# Mutations in a nanobody against a bacterial PilZ domain-containing protein

A tryptophan on a helix stood out in a site otherwise built from strands and loops of the target, a bacterial PilZ domain-containing protein. Nothing was tested in the laboratory: all structures and effects on binding were computed.

Target: MELETDMERRWSDRLHVALDAVLLPQDSPLERCRTRDIGLEGAFLCTRQPRFRTGTRLDVEFLVPRDGELARRCLPALVIHHAEDGLGVMFLAFDQQTFRSIEELVYGTASLRLGAGN

Starting nanobody: QVQLQESGGGLVQAGGSLRLSCAGSGRFSEVNAVAWFRQAPGKEREFVSSIRFDVGRTVYRDSVKGRFTIARDNAANAVYLQMNSLKPEDTAVYYCAAIFFREAEVYWGQGTQVTVSS

The two are predicted to dock like this:
């Protein structure tokens, strides 16, 4: 097992989780997808044929588990990366509720990821 | 309205350094983040680096991490990108983008050419 996959000196922690998500472009049909990972500053969204160029502004909507229900959180994003299997986005804005939802998802109440240790 | 002017591009030998500047006028004091992108001939535009003004958080493309530094100059209403240890593959037109969180708007500069010779 090699560690070269890591540019793991990531600037923000990412939770590897498959959340249901929707890409909401301004002038075309919405696209349903799933995250590969999500953090406070962005997410990677799995799609087989990414159609949005780097620099495209779109909204992303996530269904985040909360208190046994699914909460809908939507925020604007900028496409910053293309890959064969998906799109990386940077979140442009946070309202307070959305920020807290992502923060709680990624860090949890104890701010420990399984295996993170301390 | 915000207007962005990139400067600092030019021709440099591999291993050299350049400092790009993204100077803003108008509503630049209301900008929440600035990002640098680049586009080489025949290639798609790609993310290089970003800085969020509220928390000072910086993000870098993996291939430039440790070589490039983004920073804000509050006194000059500007963001700069210090590019060290330049390589021929860094040759591109570099664009800055100013991001307004409230409006979820992105404004682009006109670009500055960086050419790194062997």
């Amino acid at each position: 097992m090699e560690l070269e996959t890591d540019m793991e000196r990531r600037w923000s922690d990412r939770l590897h989780v498959a959340l249901d998500a929707v890409l909401l472009p301004q002038d075309s049909p919405l696209e349903r997808c799933r995250t590969r990972d999500i953090g406070l500053e962005g997410a990677f969204l799995c799609t087989r044929q990414p159609r949005f160029r780097t620099g495209t502004r779109l909204d992303v909507e996530f269904l985040v588990p909360r208190d046994g229900e699914l909460a809908r959180r939507c925020l604007p994003a900028l496409v910053i990366h293309h890959a064969e299997d998906g799109l990386g986005v940077m979140f442009l804005a946070f309202d307070q509720q959305t920020f807290r939802s992502i923060e709680e998802l990624v860090y949890g109440t104890a701010s420990l990821r399984l295996g993170a240790g301390n | 309205q915000v207007q962005l002017q990139e400067s600092g591009g030019g021709l440099v030998q591999a291993g050299g350094s350049l400092r790009l500047s993204c100077a803003g006028s108008g509503r630049f004091s209301e900008v929440n983040a600035v990002a640098w992108f680049r586009q080489a001939p025949g290639k798609e535009r790609e993310f290089v680096s970003s800085i969020r003004f509220d928390v000072g958080r910086t993000v870098y493309r993996d291939s430039v991490k440790g070589r490039f530094t983004i920073a804000r100059d509050n006194a000059a209403n500007a963001v700069y990108l210090q590019m060290n240890s330049l390589k021929p593959e860094d040759t591109a037109v570099y664009y800055c983008a100013a991001i307004f969180f409230r409006e979820a708007e992105v404004y682009w500069g006109q670009g500055t050419q960086v050419t790194v010779s062997s």

Numbering ran sequentially along each chain. Initially, the binder's CDR2 loop lay against that tryptophan, Trp11, while its CDR3 reached target Arg57, Pro76 and Leu92. Each design was compared with the parent sequence, the best found up to that point.

## Ala33Gly

Binder Ala33, in CDR1, had no stable target contact. The design outperformed the starting nanobody in silico and became the parent sequence. Glycine made no contact either, but binder Val55 now met target Trp11, and binder Arg57 stopped packing against target Glu41. The benefit was probably indirect, perhaps through loop flexibility.

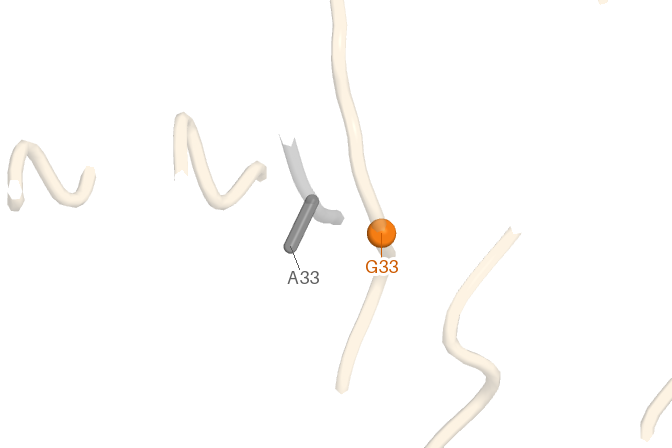
Ala33Gly, with the old side chain gray and the new orange; target residues, blue in close-ups, are too distant to appear here. The close-ups each come from a single predicted structure, whose polar contacts are dashed; only those that persist from model to model count as bonds in the text.

## Ala104Met

In CDR3, binder Ala104 touched target Pro76 and hydrogen-bonded through its backbone to target Arg57. Methionine gave a far poorer predicted binder. No reliable pose emerged, so the long, flexible side chain may have fitted badly, but no contacts could confirm this.

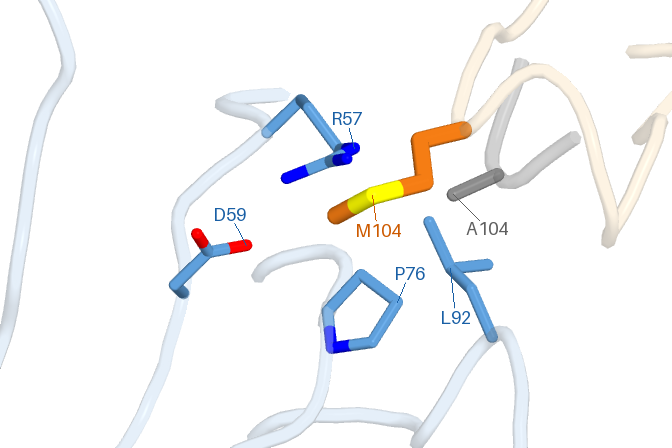
Ala104Met laid onto the earlier pose, with target Arg57, Asp59, Pro76 and Leu92.

## Arg57Ile

Binder Arg57, in CDR2, rested against target Trp11 and Ser12 and formed a salt bridge with Glu41. The design was level with the parent sequence by the score and was not kept. Isoleucine contacted target Glu8 and Trp11, suggesting that nonpolar packing could substitute for the salt bridge.

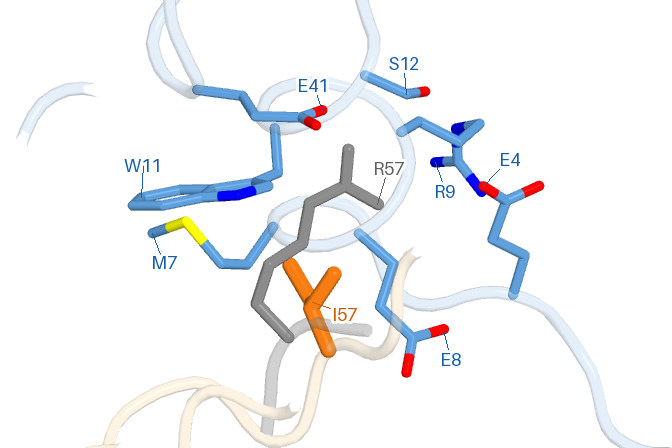
Arg57Ile beside target Glu8, Trp11, Ser12 and Glu41.

## Arg57Leu + Ile99Glu

These mutations replaced binder Arg57, beside target Trp11 and Glu41, and CDR3 Ile99, which lay against target Leu92. The design underperformed severely in silico and could not be placed with confidence. Since isoleucine had been tolerated at 57, the new charge beside a leucine was the likelier cause, though it was not isolated.

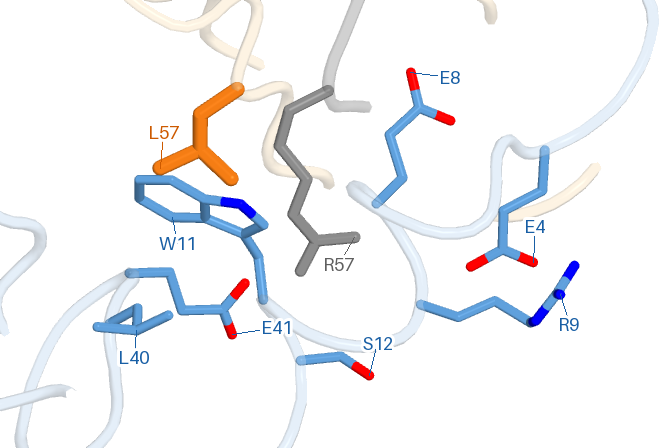
Arg57Leu near target Glu8, Trp11, Ser12 and Glu41.

## Arg57Lys + Val106Pro

Lysine replaced the salt-bridging binder Arg57, and proline replaced CDR3 Val106, another neighbor of target Leu92. By the score, the pair was far inferior. The binding geometry was uncertain. Lysine preserved the charge, whereas proline restricts the backbone and may have distorted CDR3.

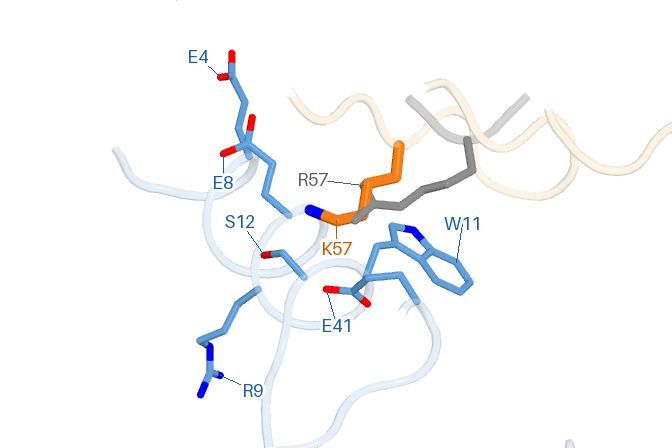
Arg57Lys with target Glu8, Trp11, Ser12 and Glu41.

## Val59Leu + Ala104Tyr

Binder Val59, in CDR2, only grazed target Glu41, while Ala104 contacted target Arg57 and Pro76. This design was a far better predicted binder and became the parent sequence.

The pose shifted, and Leu59 reached target Met90. Tyr104 lay against target Pro25, Gln26 and Leu58 and hydrogen-bonded to Asp59 and the Leu24 backbone. Binder Ser50, Arg52 and Ile99 gained contacts with target Met90, Leu92 and Leu78, respectively. A rigid ring with a polar tip plausibly suited the mixed surface better than methionine had, although the two mutations shared the credit.

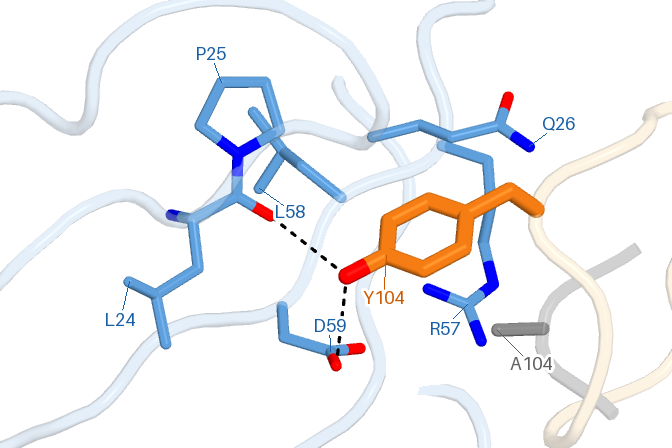
Ala104Tyr, with the old binder laid onto the new pose, among target Leu24, Pro25, Gln26, Leu58 and Asp59.

## Arg52Tyr + Val106Trp

Binder Arg52, in CDR2, packed against target Leu92 and hydrogen-bonded to its backbone; Val106 now touched target Arg57. The mutant was greatly inferior by the score. It yielded no dependable pose, and either bulky ring could have crowded the interface.

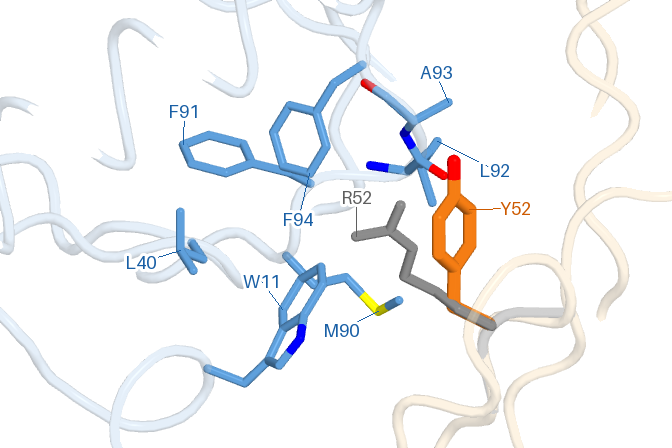
Arg52Tyr laid onto the earlier pose, near target Met90, Phe91, Leu92 and Ala93.

## Leu59Phe + Tyr104Asn

Binder Leu59 contacted target Met90, and Tyr104 bridged target Leu24 and Asp59. Replacing both produced a much poorer predicted binder. Phe59 still reached Met90 and added Glu41, but Asn104 only touched target Gln26 and hydrogen-bonded to target Arg57. Loss of the tyrosine's network was the likelier explanation.

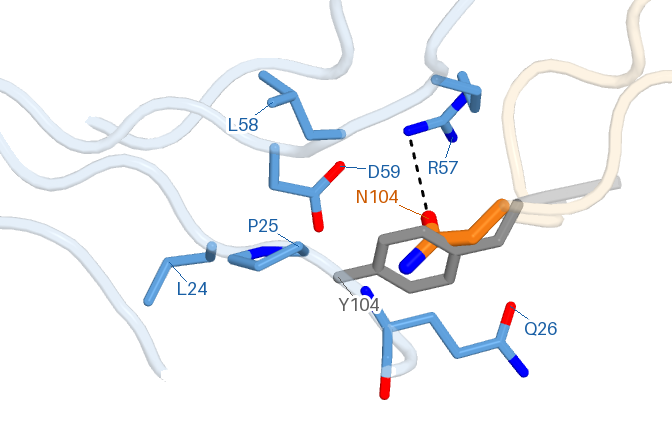
Tyr104Asn with target Leu24, Gln26, Arg57 and Asp59.

## Leu59Val + Glu103Thr

Binder Leu59, on target Met90, reverted to valine, and threonine replaced CDR3 Glu103, whose backbone bonded to target Arg57. The design underperformed in silico. Val59 lost Met90, and Thr103 only brushed target Arg57. Binder Arg52 and Phe101 also lost backbone-mediated hydrogen bonds to the target, so either mutation may have unsettled the fit.

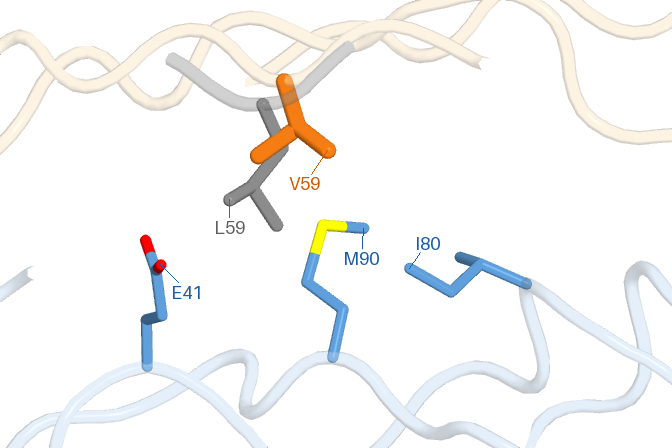
Leu59Val near target Glu41, Ile80 and Met90.

## Asn32Phe

Binder Asn32, in CDR1, had no persistent target contact. Phenylalanine gave a comparable predicted binder and was not adopted. The ring met target Leu92 and Ala93, but binder Arg52 lost its bond to the Leu92 backbone, possibly cancelling the gain.

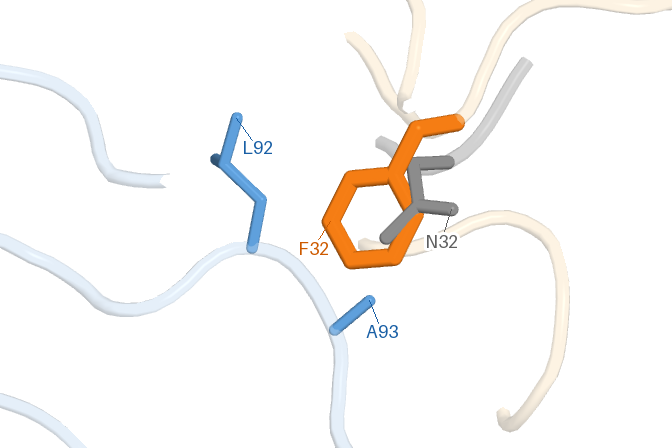
Asn32Phe beside target Leu92 and Ala93.

## Asn32Phe + Glu103Tyr

Mutation of the noncontacting binder Asn32 was combined with replacement of Glu103, a backbone partner of target Arg57. The combination was inferior by the score. Phe32 touched target Leu92 and Tyr103 kept the backbone bond, while binder Phe37 lost target Leu78 and Arg52 again lost its bond. Because Asn32Phe alone was neutral, Glu103Tyr was implicated, perhaps through loss of negative charge near target Arg57.

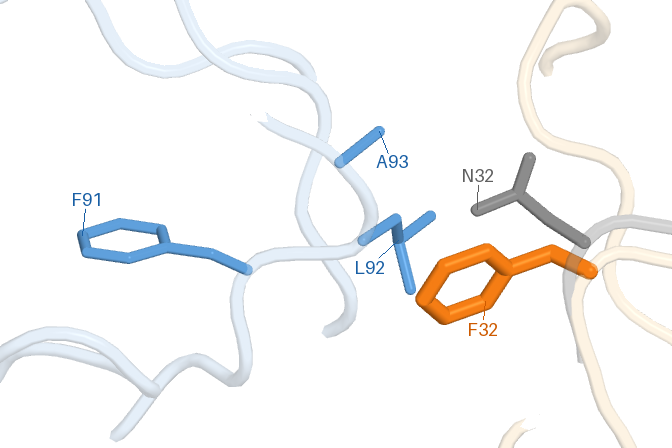
Asn32Phe with target Phe91, Leu92 and Ala93.

## Val55Gly + Tyr104Ala

Binder Val55, in CDR2, skimmed target Trp11, whereas Tyr104 made its network around target Leu24 and Asp59. Shortening both caused the design to underperform heavily in silico. Gly55 had no lasting contact, and the pose shifted, with Ala104 back at target Arg57 and Pro76. Binder Phe101 and Glu103 lost their backbone bonds to that arginine, suggesting that the tyrosine had helped position CDR3.

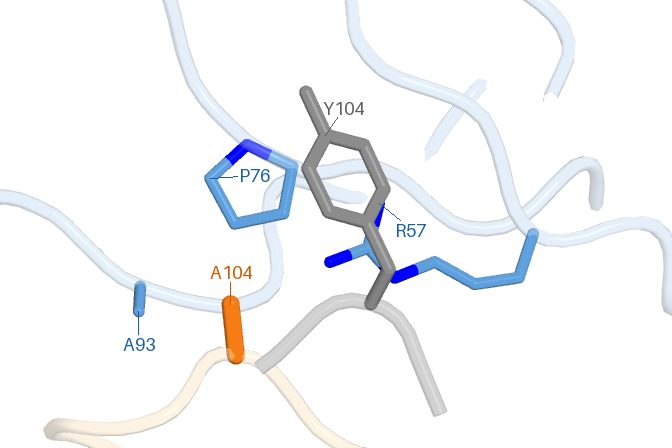
Tyr104Ala, with the old binder laid onto the new pose, near target Arg57, Pro76 and Ala93.

## Leu59Ser + Tyr104His

Serine replaced binder Leu59, on target Met90, and histidine replaced Tyr104, between target Leu24 and Asp59. The result was a far poorer predicted binder. Ser59 made only marginal contact with target Glu41 and Met90. His104 kept the ring packing and the Leu24 bond but missed Asp59. Both losses could have contributed.

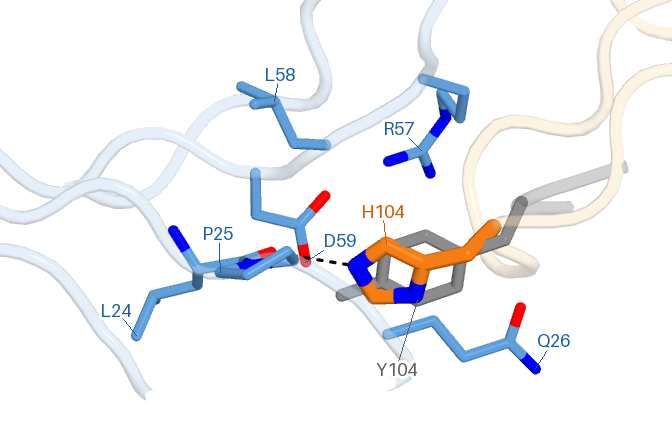
Tyr104His among target Leu24, Pro25, Gln26, Leu58 and Asp59.

## Phe101Arg + Tyr104Ala

Binder Phe101, in CDR3, touched target Pro76 and Ala93 and bonded through its backbone to target Arg57; Tyr104 engaged target Leu24, Asp59 and their neighbors. This design was inferior by the score. Arg101 only grazed Ala93, and Ala104 scarcely reached target Arg57 and Pro76. Removing both rings probably cost packing, though the contacts did not explain why the drop was smaller than with Val55Gly + Tyr104Ala.

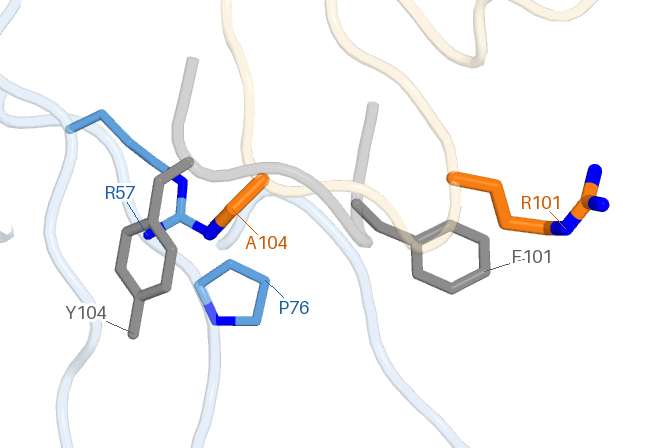
Phe101Arg + Tyr104Ala, with the old binder laid onto the new pose, near target Arg57 and Pro76.

## Tyr104His

Binder Tyr104, hydrogen-bonded to target Leu24 and Asp59, was mutated alone. The design underperformed in silico. Histidine kept the Leu24 bond and touched target Gln26, Arg57 and Leu58, but lost Pro25 and Asp59, consistent with its shorter reach. The larger drop with Leu59Ser + Tyr104His implied that binder Leu59 also mattered.

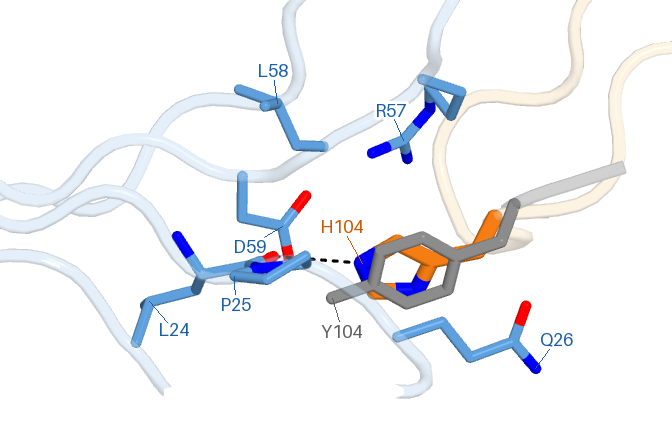
Tyr104His with target Leu24, Pro25, Gln26, Arg57, Leu58 and Asp59.

## Val55Gly

Binder Val55, in light contact with target Trp11, was changed on its own. The design matched the parent sequence in silico and was not retained. Gly55 made no stable contact, and binder Ile99 lost target Leu78. This tolerance pointed to Tyr104Ala as the main liability when the two were paired.

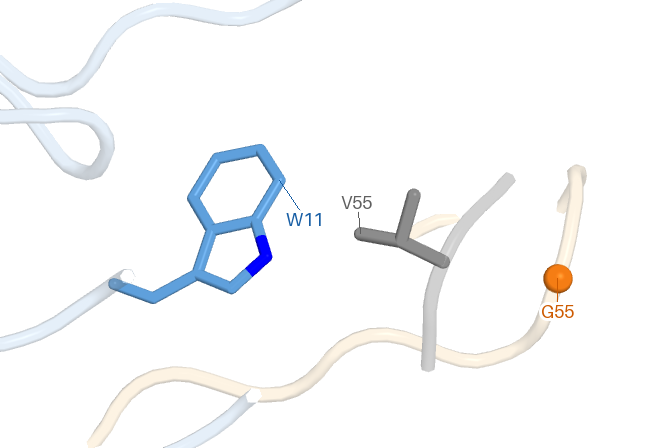
Val55Gly beside target Trp11.

## Val55Phe + Arg57Thr

Binder Val55 lay at the edge of target Trp11, while binder Arg57 packed against that ring and formed salt bridges with target Glu8 and Glu41. By the score, the mutant was much inferior. Phe55 reached target Phe99, and Thr57 touched only Glu41. Losing both the tryptophan packing and the salt bridges may have been responsible, but the added bulk at 55 could not be excluded.

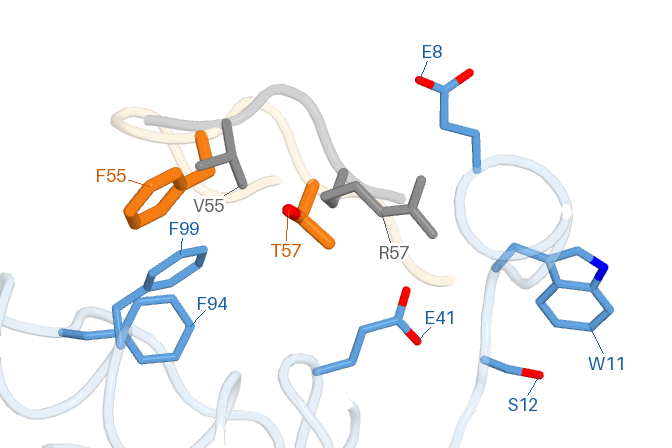
Val55Phe + Arg57Thr near target Glu8, Trp11, Glu41 and Phe99.

## Arg52Ile + Arg102Tyr

Binder Arg52 packed on and bonded to target Leu92, whereas CDR3 Arg102 only brushed target Arg57. The design outperformed the parent sequence in silico and replaced it. Ile52 settled against target Met90, and Tyr102 against Pro76. Binder Arg57 exchanged its Glu41 salt bridge for a bond to the target Phe91 backbone. Added nonpolar packing and less positive charge near target Arg57 were both plausible reasons; neither mutation was tested alone.

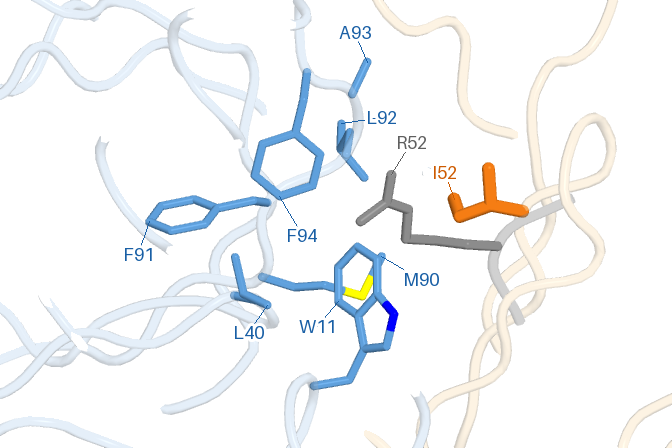
Arg52Ile with target Trp11, Met90, Phe91 and Leu92.

## Phe101Leu

Binder Phe101 lay against target Leu92 and Ala93, its backbone bonded to target Arg57. Leucine gave an equivalent predicted binder and was not carried forward. It preserved all these contacts, suggesting that aromaticity was unnecessary here. Other contacts rearranged: binder Phe47 gained target Met90, while Tyr102 lost Pro76 and framework Glu44 and Arg45 lost their polar contacts.

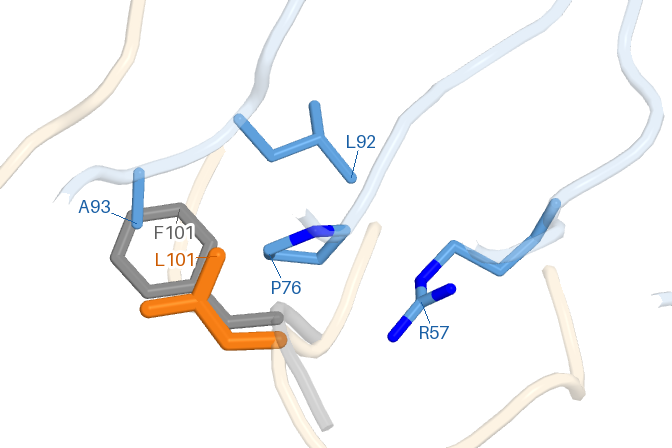
Phe101Leu among target Arg57, Pro76, Leu92 and Ala93.

## Final design and requirements of the site

The best design carried Ala33Gly + Arg52Ile + Val59Leu + Arg102Tyr + Ala104Tyr. It far outperformed the starting nanobody in silico, and its interface was predicted with confidence.

Final nanobody: QVQLQESGGGLVQAGGSLRLSCAGSGRFSEVNGVAWFRQAPGKEREFVSSIIFDVGRTLYRDSVKGRFTIARDNAANAVYLQMNSLKPEDTAVYYCAAIFFYEYEVYWGQGTQVTVSS

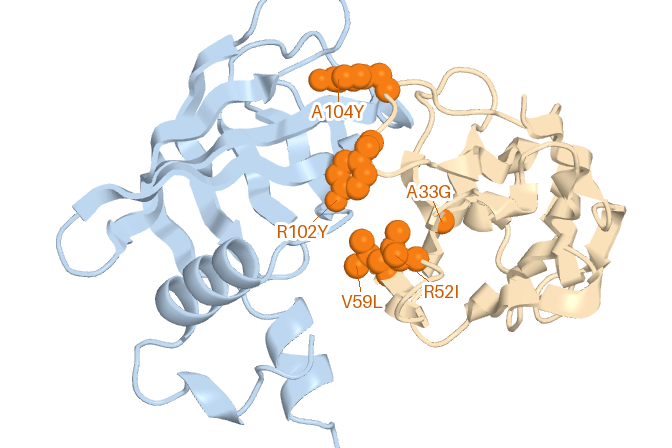
The final complex, with the target pale blue, the binder pale orange and side chains differing from the start as orange spheres.

The predictions most clearly favored tyrosine at binder position 104, where a ring could pack against target Pro25, Gln26 and Leu58 while hydrogen bonds reached Leu24 and Asp59. They also favored aliphatic side chains around target Met90, namely Leu59 and, less certainly, Ile52. Target Leu92 was covered by Ile99 and by phenylalanine or leucine at 101.

Target Arg57 bonded to the CDR3 backbone at 101 and 103, where glutamate was preferred, and Tyr102 lay on target Pro76. Binder position 57 covered target Trp11 with arginine or, in an earlier parent sequence, isoleucine. Glycine was favored over alanine at 33. The unmutated framework residues Phe37, Glu44, Arg45, Phe47 and Trp108 completed the interface along target Arg53 to Gly55, Leu78 and Ile80.

The predictions argued against methionine or a smaller side chain than tyrosine at 104, and against shortening Leu59. Glutamate at 99, proline or tryptophan at 106, tyrosine at 52, phenylalanine at 55 and threonine at 57 also warranted caution, although each appeared only in a disfavored pair.